Scientist: The surface this binder covers is rich in positive charge, with arginines and lysines around a tryptophan, a valine and small polar residues. It belongs to an AlpA family phage regulatory protein from Comamonas, and the binder is a minibinder of 93 residues. These are the starting sequences.
Target: MTDSKAPAVASTSVSQQASRAPVVNTFQSARPKAAASLLGVGVSTFWRWAKEREDFPKARKLSSSCTVFDVQELMAWRDAQAKQ
Starting binder: SIYDKIKRALEYVLDNDPNIDVNTAIDLFVAAVDGALNASASSSSSSSSSSDAIDALKDRAIRKMSKRFGVDEDDVAELIMDELDAWLRRRAS

Computed backbone of the complex, before any changes:
Amino acid sequence: MTDSKAPAVASTSVSQQASRAPVVNTFQSARPKAAASLLGVGVSTFWRWAKEREDFPKARKLSSSCTVFDVQELMAWRDAQAKQ
Amino acid sequence: SIYDKIKRALEYVLDNDPNIDVNTAIDLFVAAVDGALNASASSSSSSSSSSDAIDALKDRAIRKMSKRFGVDEDDVAELIMDELDAWLRRRAS
């Protein structure tokens, strides 16, 4: 009784990369698209909140083409909004 | 500058139609986005929540422009958001 039970399929799964979340980052800045993703919104909604809400974290320009937000401030703001 | 790149890319696309002005092409782009918003929000009676729907269309347009013209999405969003906001405010007045 010989079965062709070769697990050759495993070699195809090599392109299956487990999305391993990075361990705690020491940096505290996020680009607008990444910052919006942290809040669960699109980048356009993120910028609208940044303009409309006085308590929203302020953008910081690192260069003429690099604008970031402080992640700790974003999370604190989100916690304040989510709290009942 | 990133603004110059977006403007040059729009001008390059407009080169296929020598009668189209750069400002007109931007208006047509925004109008297409606004038209898709209206079709999506047909069940809503008022546009009081239209800011969220417009934001969703802006995100789609930003992604499409970034991919088509090779400009970073964050740069496109920063440039286009001010122009789109000003344009929408003019229409509302």
């Amino acid at each position: 009784m010989t079965d062709s039970k070769a697990p050759a399929v495993a070699s195809t799964s090599v392109s299956q990369q487990a999305s391993r979340a990075p361990v705690v980052n020491t940096f505290q800045s996020a680009r607008p698209k990444a910052a919006a993703s942290l809040l669960g919104v699109g980048v356009s909604t993120f910028w609208r909140w940044a303009k409309e809400r006085e308590d929203f974290p302020k953008a910081r320009k690192l260069s003429s083409s690099c604008t970031v937000f402080d992640v700790q401030e974003l999370m604190a703001w989100r916690d304040a909004q989510a709290k009942q | 500058s990133i603004y110059d790149k977006i403007k040059r890319a729009l001008e390059y696309v407009l080169d296929n139609d020598p009668n189209i002005d750069v400002n007109t092409a931007i208006d047509l782009f925004v109008a297409a986005v606004d038209g898709a918003l209206n079709a999506s929000a047909s069940s809503s009676s008022s546009s009081s929540s239209s800011s969220d729907a417009i934001d969703a269309l802006k995100d789609r347009a930003i992604r499409k422009m970034s991919k088509r013209f090779g400009v970073d999405e964050d740069d496109v969003a920063e440039l286009i958001m001010d122009e789109l906001d000003a344009w929408l405010r003019r229409r509302a007045s």
Which residues meet?

Colleague: On the target, helices supply Pro32, Lys33, Val43, Ser44, Thr45, Trp47, Arg48 and Lys51, strands supply Lys61 and Thr67, and loops supply Arg31, Gly42 and Ser65. The binder answers mostly with acids on its helices 3 and 4 and the loop between them. Its Asp52 and Asp55 pair with Arg48, Asp72 and Asp74 with Arg31, Glu73 with Lys33, Glu78 with Lys61, and Asp82 with Lys51. Every structure here is a computed model, and every effect on binding is read from a calculated interface score, not from an experiment.

Scientist: The first step makes two replacements on binder helix 4, D75E and D82N. How do they fare?

Colleague: The pair is superior by the score, so both are carried forward. Asp75 only grazes the target's Arg31 and Ser65, and Glu75 still touches Ser65 lightly. Asp82 gives up its salt bridge with Lys51, and Asn82 makes no lasting contact. The lost salt bridge makes the gain surprising; the contacts don't explain it, and the two replacements can't be told apart.

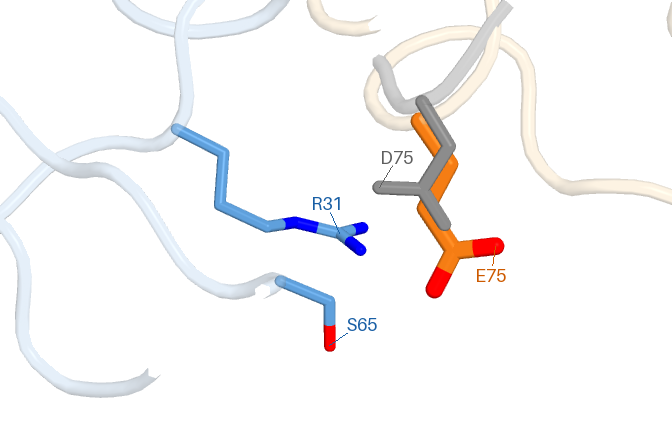
D75E in close-up, with the old side chain in gray, the new one in orange and the target's Arg31 and Ser65 in blue. The close-ups each come from a single predicted structure, whose polar contacts are dashed; the text follows the consensus of the predictions, so the two can differ.

Scientist: Next comes D59E, on binder helix 3. The charge stays and the side chain grows by one carbon.

Colleague: That is far inferior by the score, and the best design so far stands. Asp59 lies against the target's Gly42 and Ser44, and hydrogen-bonds to Ser44 through both its side chain and its backbone. With Glu59 the model no longer finds a placement it can trust. As this is the only change, the likely reason is size: the longer acid may not fit so close to Ser44.

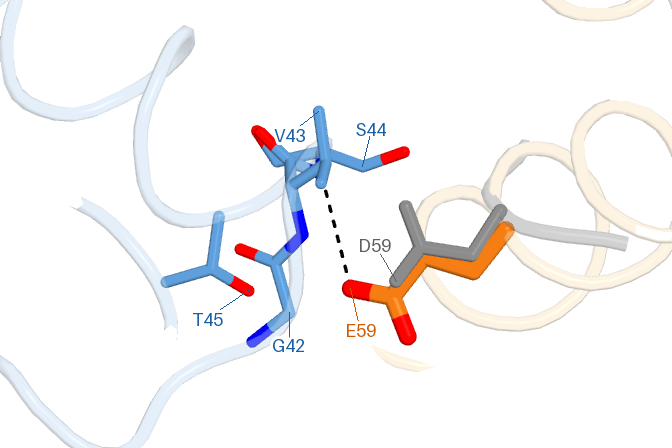
D59E in close-up, with the target's Gly42, Val43, Ser44 and Thr45.

Scientist: Then K58R on helix 3 together with E78D on helix 4. Both keep their charge.

Colleague: By the score this pair is far inferior, and neither is kept. Lys58 rests against the target's Ser44, while Glu78 forms a salt bridge with Lys61 and a hydrogen bond with Thr67. The modelled complex loses its reliable placement. Asp78 is shorter and may not reach Lys61 and Thr67, but Arg58 could equally be at fault.

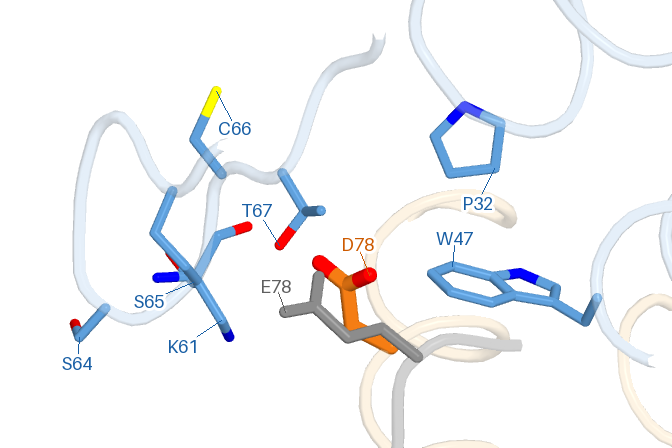
E78D in close-up, the variant laid onto the earlier design's pose, with the target's Pro32, Trp47, Lys61, Ser64, Ser65, Cys66 and Thr67.

Scientist: What about A36G, on binder helix 2?

Colleague: It is neither superior nor inferior by the score, so the best design so far keeps Ala36. Neither residue has a lasting contact with the target. The model does show the binder's Ser51 newly resting against Arg48, but that brings no clear predicted benefit. A change this small and this far from the interface can plausibly leave the score alone.

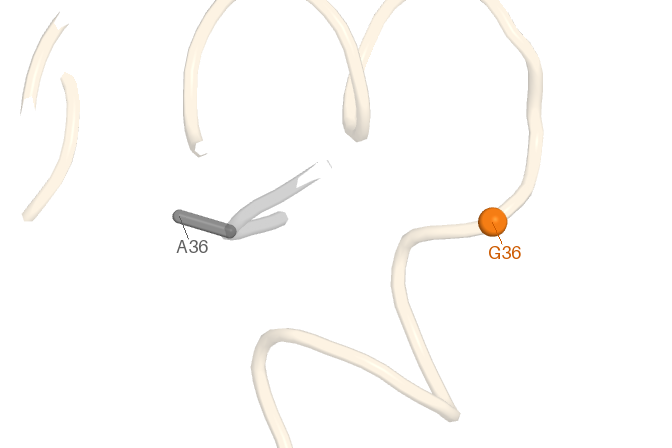
A36G in close-up, the old binder laid onto the new pose, with no target residue near enough to draw.

Scientist: The next step pairs E78I with L84A, both on helix 4.

Colleague: Far inferior by the score, and set aside. Glu78 again starts with its salt bridge to the target's Lys61 and its hydrogen bond to Thr67, whereas Leu84 has no steady target contact. No dependable placement survives. Isoleucine has neither charge nor hydrogen-bonding groups to offer Lys61 and Thr67, which probably hurts, though L84A may contribute too.

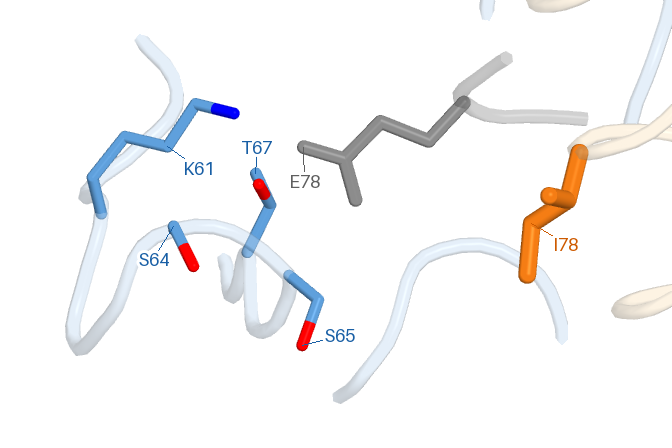
E78I in close-up, the variant laid onto the earlier design's pose, with the target's Lys61, Ser64, Ser65 and Thr67.

Scientist: Now D55G and D59S together, both on helix 3.

Colleague: This double replacement is far inferior by the score, so both aspartates stay. Asp55 touches the target's Ser44, Thr45 and Arg48, with a hydrogen bond to Thr45 and a salt bridge to Arg48. Asp59 holds Ser44 through its hydrogen bonds. The model can't place the variant with confidence. Two negative charges disappear beside a basic surface, a likely cause, but the step can't say which loss matters more.

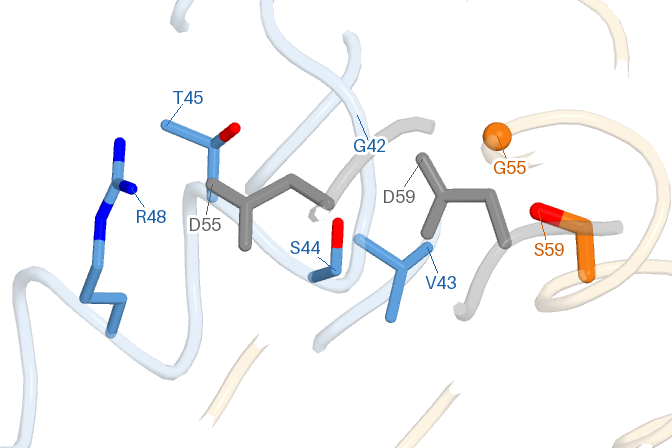
D59S and D55G in close-up, with the target's Gly42, Val43, Ser44, Thr45 and Arg48.

Scientist: K58L and A77F follow, on helices 3 and 4. Both bring in hydrophobic side chains.

Colleague: They prove far inferior by the score, and the design reverts. Lys58 sits against the target's Ser44 and Ala77 against Val43, and the model of the variant has no trustworthy arrangement of either. Phenylalanine is much bulkier than alanine and may crowd the contact at Val43. Leucine at 58 also removes a charge, so the blame can't be assigned.

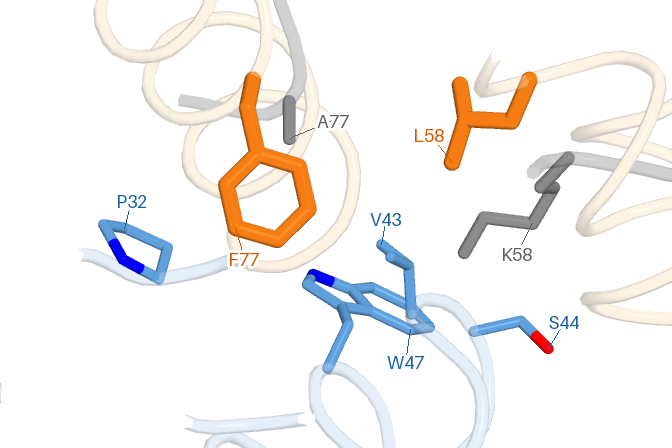
A77F and K58L in close-up, with the target's Pro32, Val43, Ser44 and Trp47.

Scientist: Then D74K with M81K, two lysines on helix 4.

Colleague: The score puts this pair far inferior, and it is dropped. Asp74 touches the target's Arg31 and Pro32, forms a salt bridge with Arg31 and hydrogen-bonds to the backbone of Lys33. Met81 lies against Trp47. Neither contact can be read with confidence afterwards. Lys74 would set positive charge against Arg31, a probable source of repulsion, though M81K is not cleared.

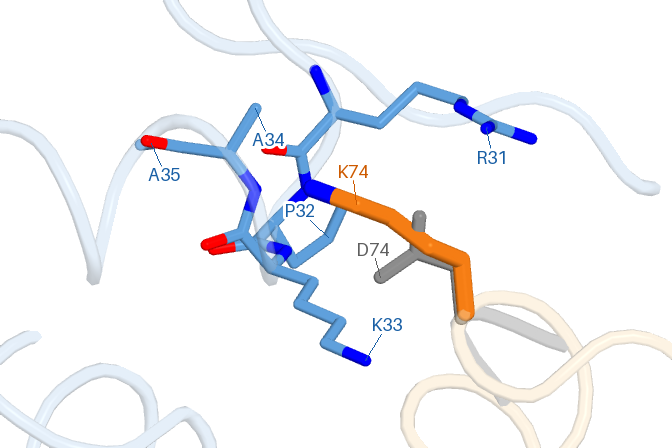
D74K in close-up, the variant laid onto the earlier design's pose, with the target's Arg31, Pro32, Lys33, Ala34 and Ala35.

Scientist: Position 81 returns as M81A, alongside I2M on helix 1.

Colleague: Together they are superior by the score and become part of the best design so far. Residue 2 has no steady target contact before or after, and Ala81 still rests against the target's Trp47, as Met81 does. Elsewhere, Glu78 now also touches Thr67 and Asn82 gains a hydrogen bond to Lys51, while Asp59 no longer touches Gly42. The smaller side chain may let the helix settle better near Trp47, but I2M could share the credit.

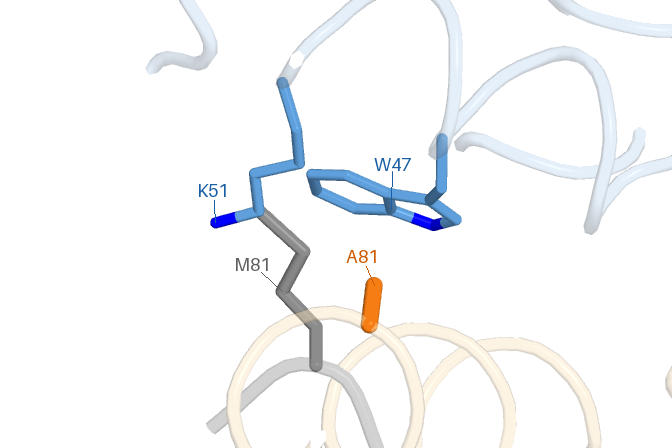
M81A in close-up, with the target's Trp47 and Lys51.

Scientist: The next two are D21T, in a loop, and N38Q, on helix 2.

Colleague: Superior by the score once more, and both are carried forward. None of the old or new side chains has a lasting contact with the target, and no other contact is seen to change. The interface therefore offers no explanation, and the credit can't be divided.

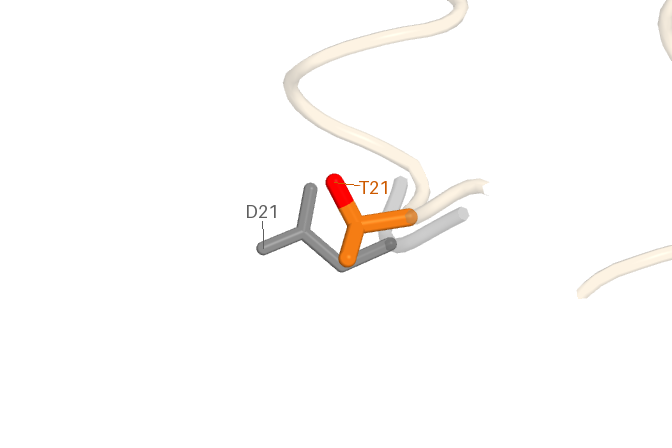
D21T in close-up, with no target residue near enough to draw.

Scientist: I62F is a single replacement on helix 3. Does a larger hydrophobic residue suit it?

Colleague: No, it is far inferior by the score, and Ile62 remains. Ile62 only brushes the target's Val43 and Ser44, yet Phe62 leaves the model without a credible placement. The aromatic ring is probably too big for that spot.

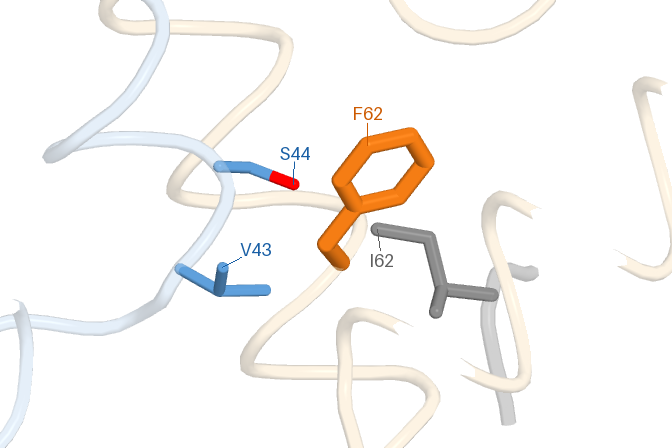
I62F in close-up, the variant laid onto the earlier design's pose, with the target's Val43 and Ser44.

Scientist: Next, S51A on helix 3 with E75D on helix 4, which puts the original aspartate back at 75.

Colleague: The score barely separates this version from the best design so far, which keeps Ser51 and Glu75. Ala51 rests against the target's Arg48 just as Ser51 does. Asp75 forms a salt bridge with Arg31, where Glu75 only grazes Ser65. That extra pairing brings no clear predicted gain, perhaps because Asp72 and Asp74 already pair with Arg31.

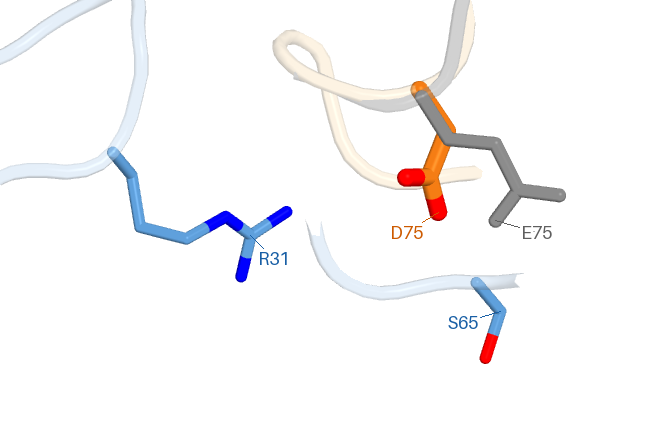
E75D in close-up, with the target's Arg31 and Ser65.

Scientist: D52S and E78Q come together, on helices 3 and 4. Each exchanges an acid for a neutral polar residue.

Colleague: The result is far inferior by the score, so both acids stay. Asp52 has a salt bridge with the target's Arg48. Glu78 has one with Lys61, hydrogen-bonds to Thr67 and touches Trp47. The variant has no placement worth trusting. Glutamine is close to glutamate in size but uncharged, so lost charge is a plausible reason, at either position or both.

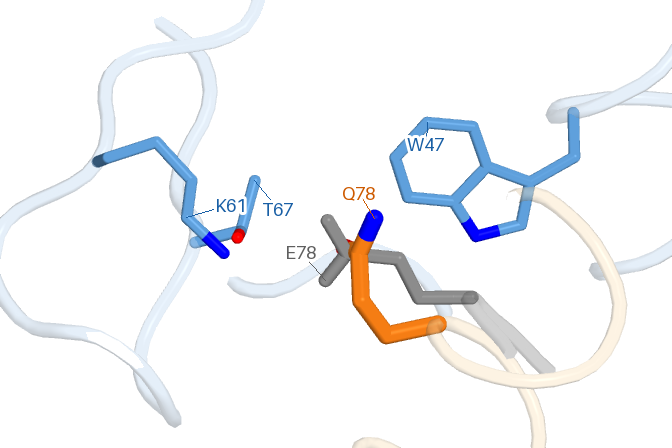
E78Q in close-up, the variant laid onto the earlier design's pose, with the target's Trp47, Lys61 and Thr67.

Scientist: And D55E, alone on helix 3?

Colleague: Far inferior by the score, and Asp55 is retained. It touches the target's Ser44, Thr45 and Arg48, bonding to the last two. Glu55 has the same charge, but the model loses confidence in the whole arrangement. Charge alone evidently isn't enough here, and the extra length is the likely problem.

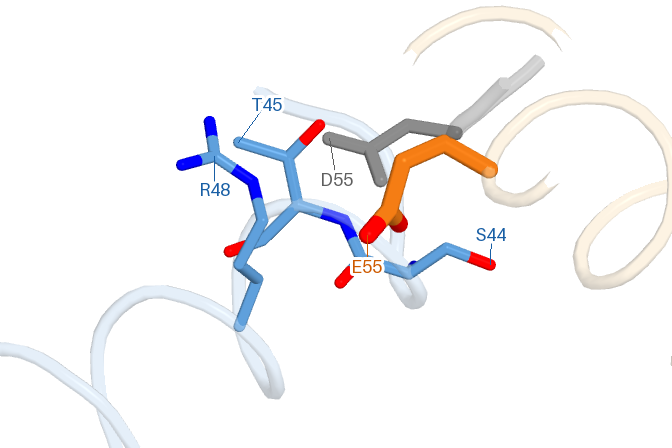
D55E in close-up, with the target's Ser44, Thr45 and Arg48.

Scientist: L10F sits on helix 1. What does the ring do there?

Colleague: It is superior by the score, and Phe10 is carried forward. Neither Leu10 nor Phe10 has a steady target contact, and the binder's Asp52 even loses its salt bridge with Arg48. The contacts don't account for the gain.

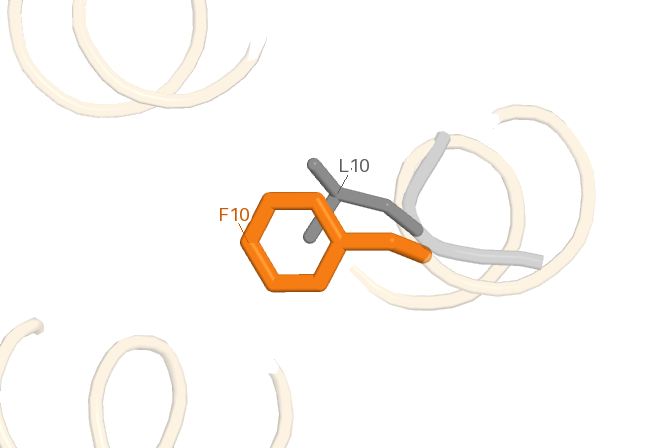
L10F in close-up, with no target residue near enough to draw.

Scientist: Then K58H on helix 3 with D74Y on helix 4.

Colleague: This pair is far inferior by the score and isn't adopted. Lys58 lies against the target's Ser44. Asp74 touches Arg31, Pro32 and Lys33, with its salt bridge to Arg31 and its hydrogen bond to the backbone of Lys33. The model gives no reliable placement for the variant. Tyrosine is bulky and has no negative charge for Arg31, a likely handicap, but K58H clouds the reading.

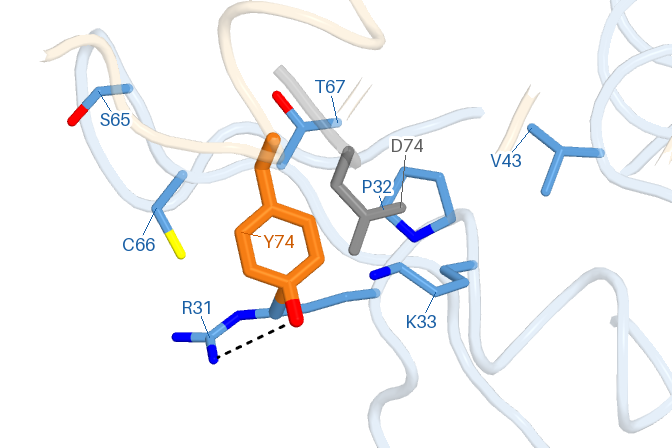
D74Y in close-up, with the target's Arg31, Pro32, Lys33, Val43, Ser65, Cys66 and Thr67.

Scientist: Where does that leave the design?

Colleague: The overall best is the version with L10F, which also carries I2M, D21T, N38Q, D75E, M81A and D82N. It is far superior to the start by the score, and its interface is modelled with confidence.
Final binder: SMYDKIKRAFEYVLDNDPNITVNTAIDLFVAAVDGALQASASSSSSSSSSSDAIDALKDRAIRKMSKRFGVDEDEVAELIANELDAWLRRRAS

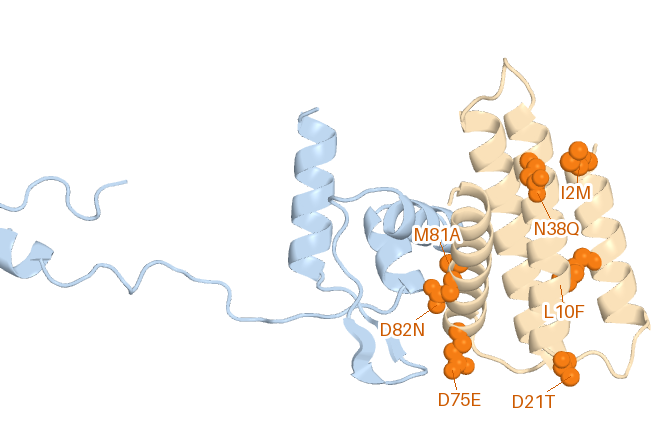
The whole final complex, with the target in pale blue, the binder in pale orange and the side chains that differ from the start as orange spheres.

Scientist: So what does this target want from a binder?

Colleague: The predictions favor acids of the right length facing its basic patch. Aspartate at 55 and 59 is the clearest case, since glutamate fails at each when tried alone. Aspartate at 74, for Arg31 and the backbone of Lys33, and glutamate at 78, for Lys61 and Thr67, also look important, but every replacement there comes with a partner, so some doubt remains. The same doubt covers Lys58, beside Ser44. Asp72 and Glu73 pair with Arg31 and Lys33 in the final model, though no step tests them.

Near Val43 the predictions favor modest side chains: Ile62 over phenylalanine, clearly, and Ala77 over phenylalanine, less certainly. Alanine at 81 is compatible with Trp47, while lysine there appears only in a failed pair. What to avoid, then, is extra bulk near Val43, longer acids at 55 and 59, and, more tentatively, loss or reversal of charge at 74 and 78.

More salt bridges don't guarantee a better score, though. The best design does without those of Asp82 and Asp52, and position 75 tolerates either acid. Some predicted gains also come with replacements far from the target, at 10 and at 21 with 38, for reasons the contacts don't show.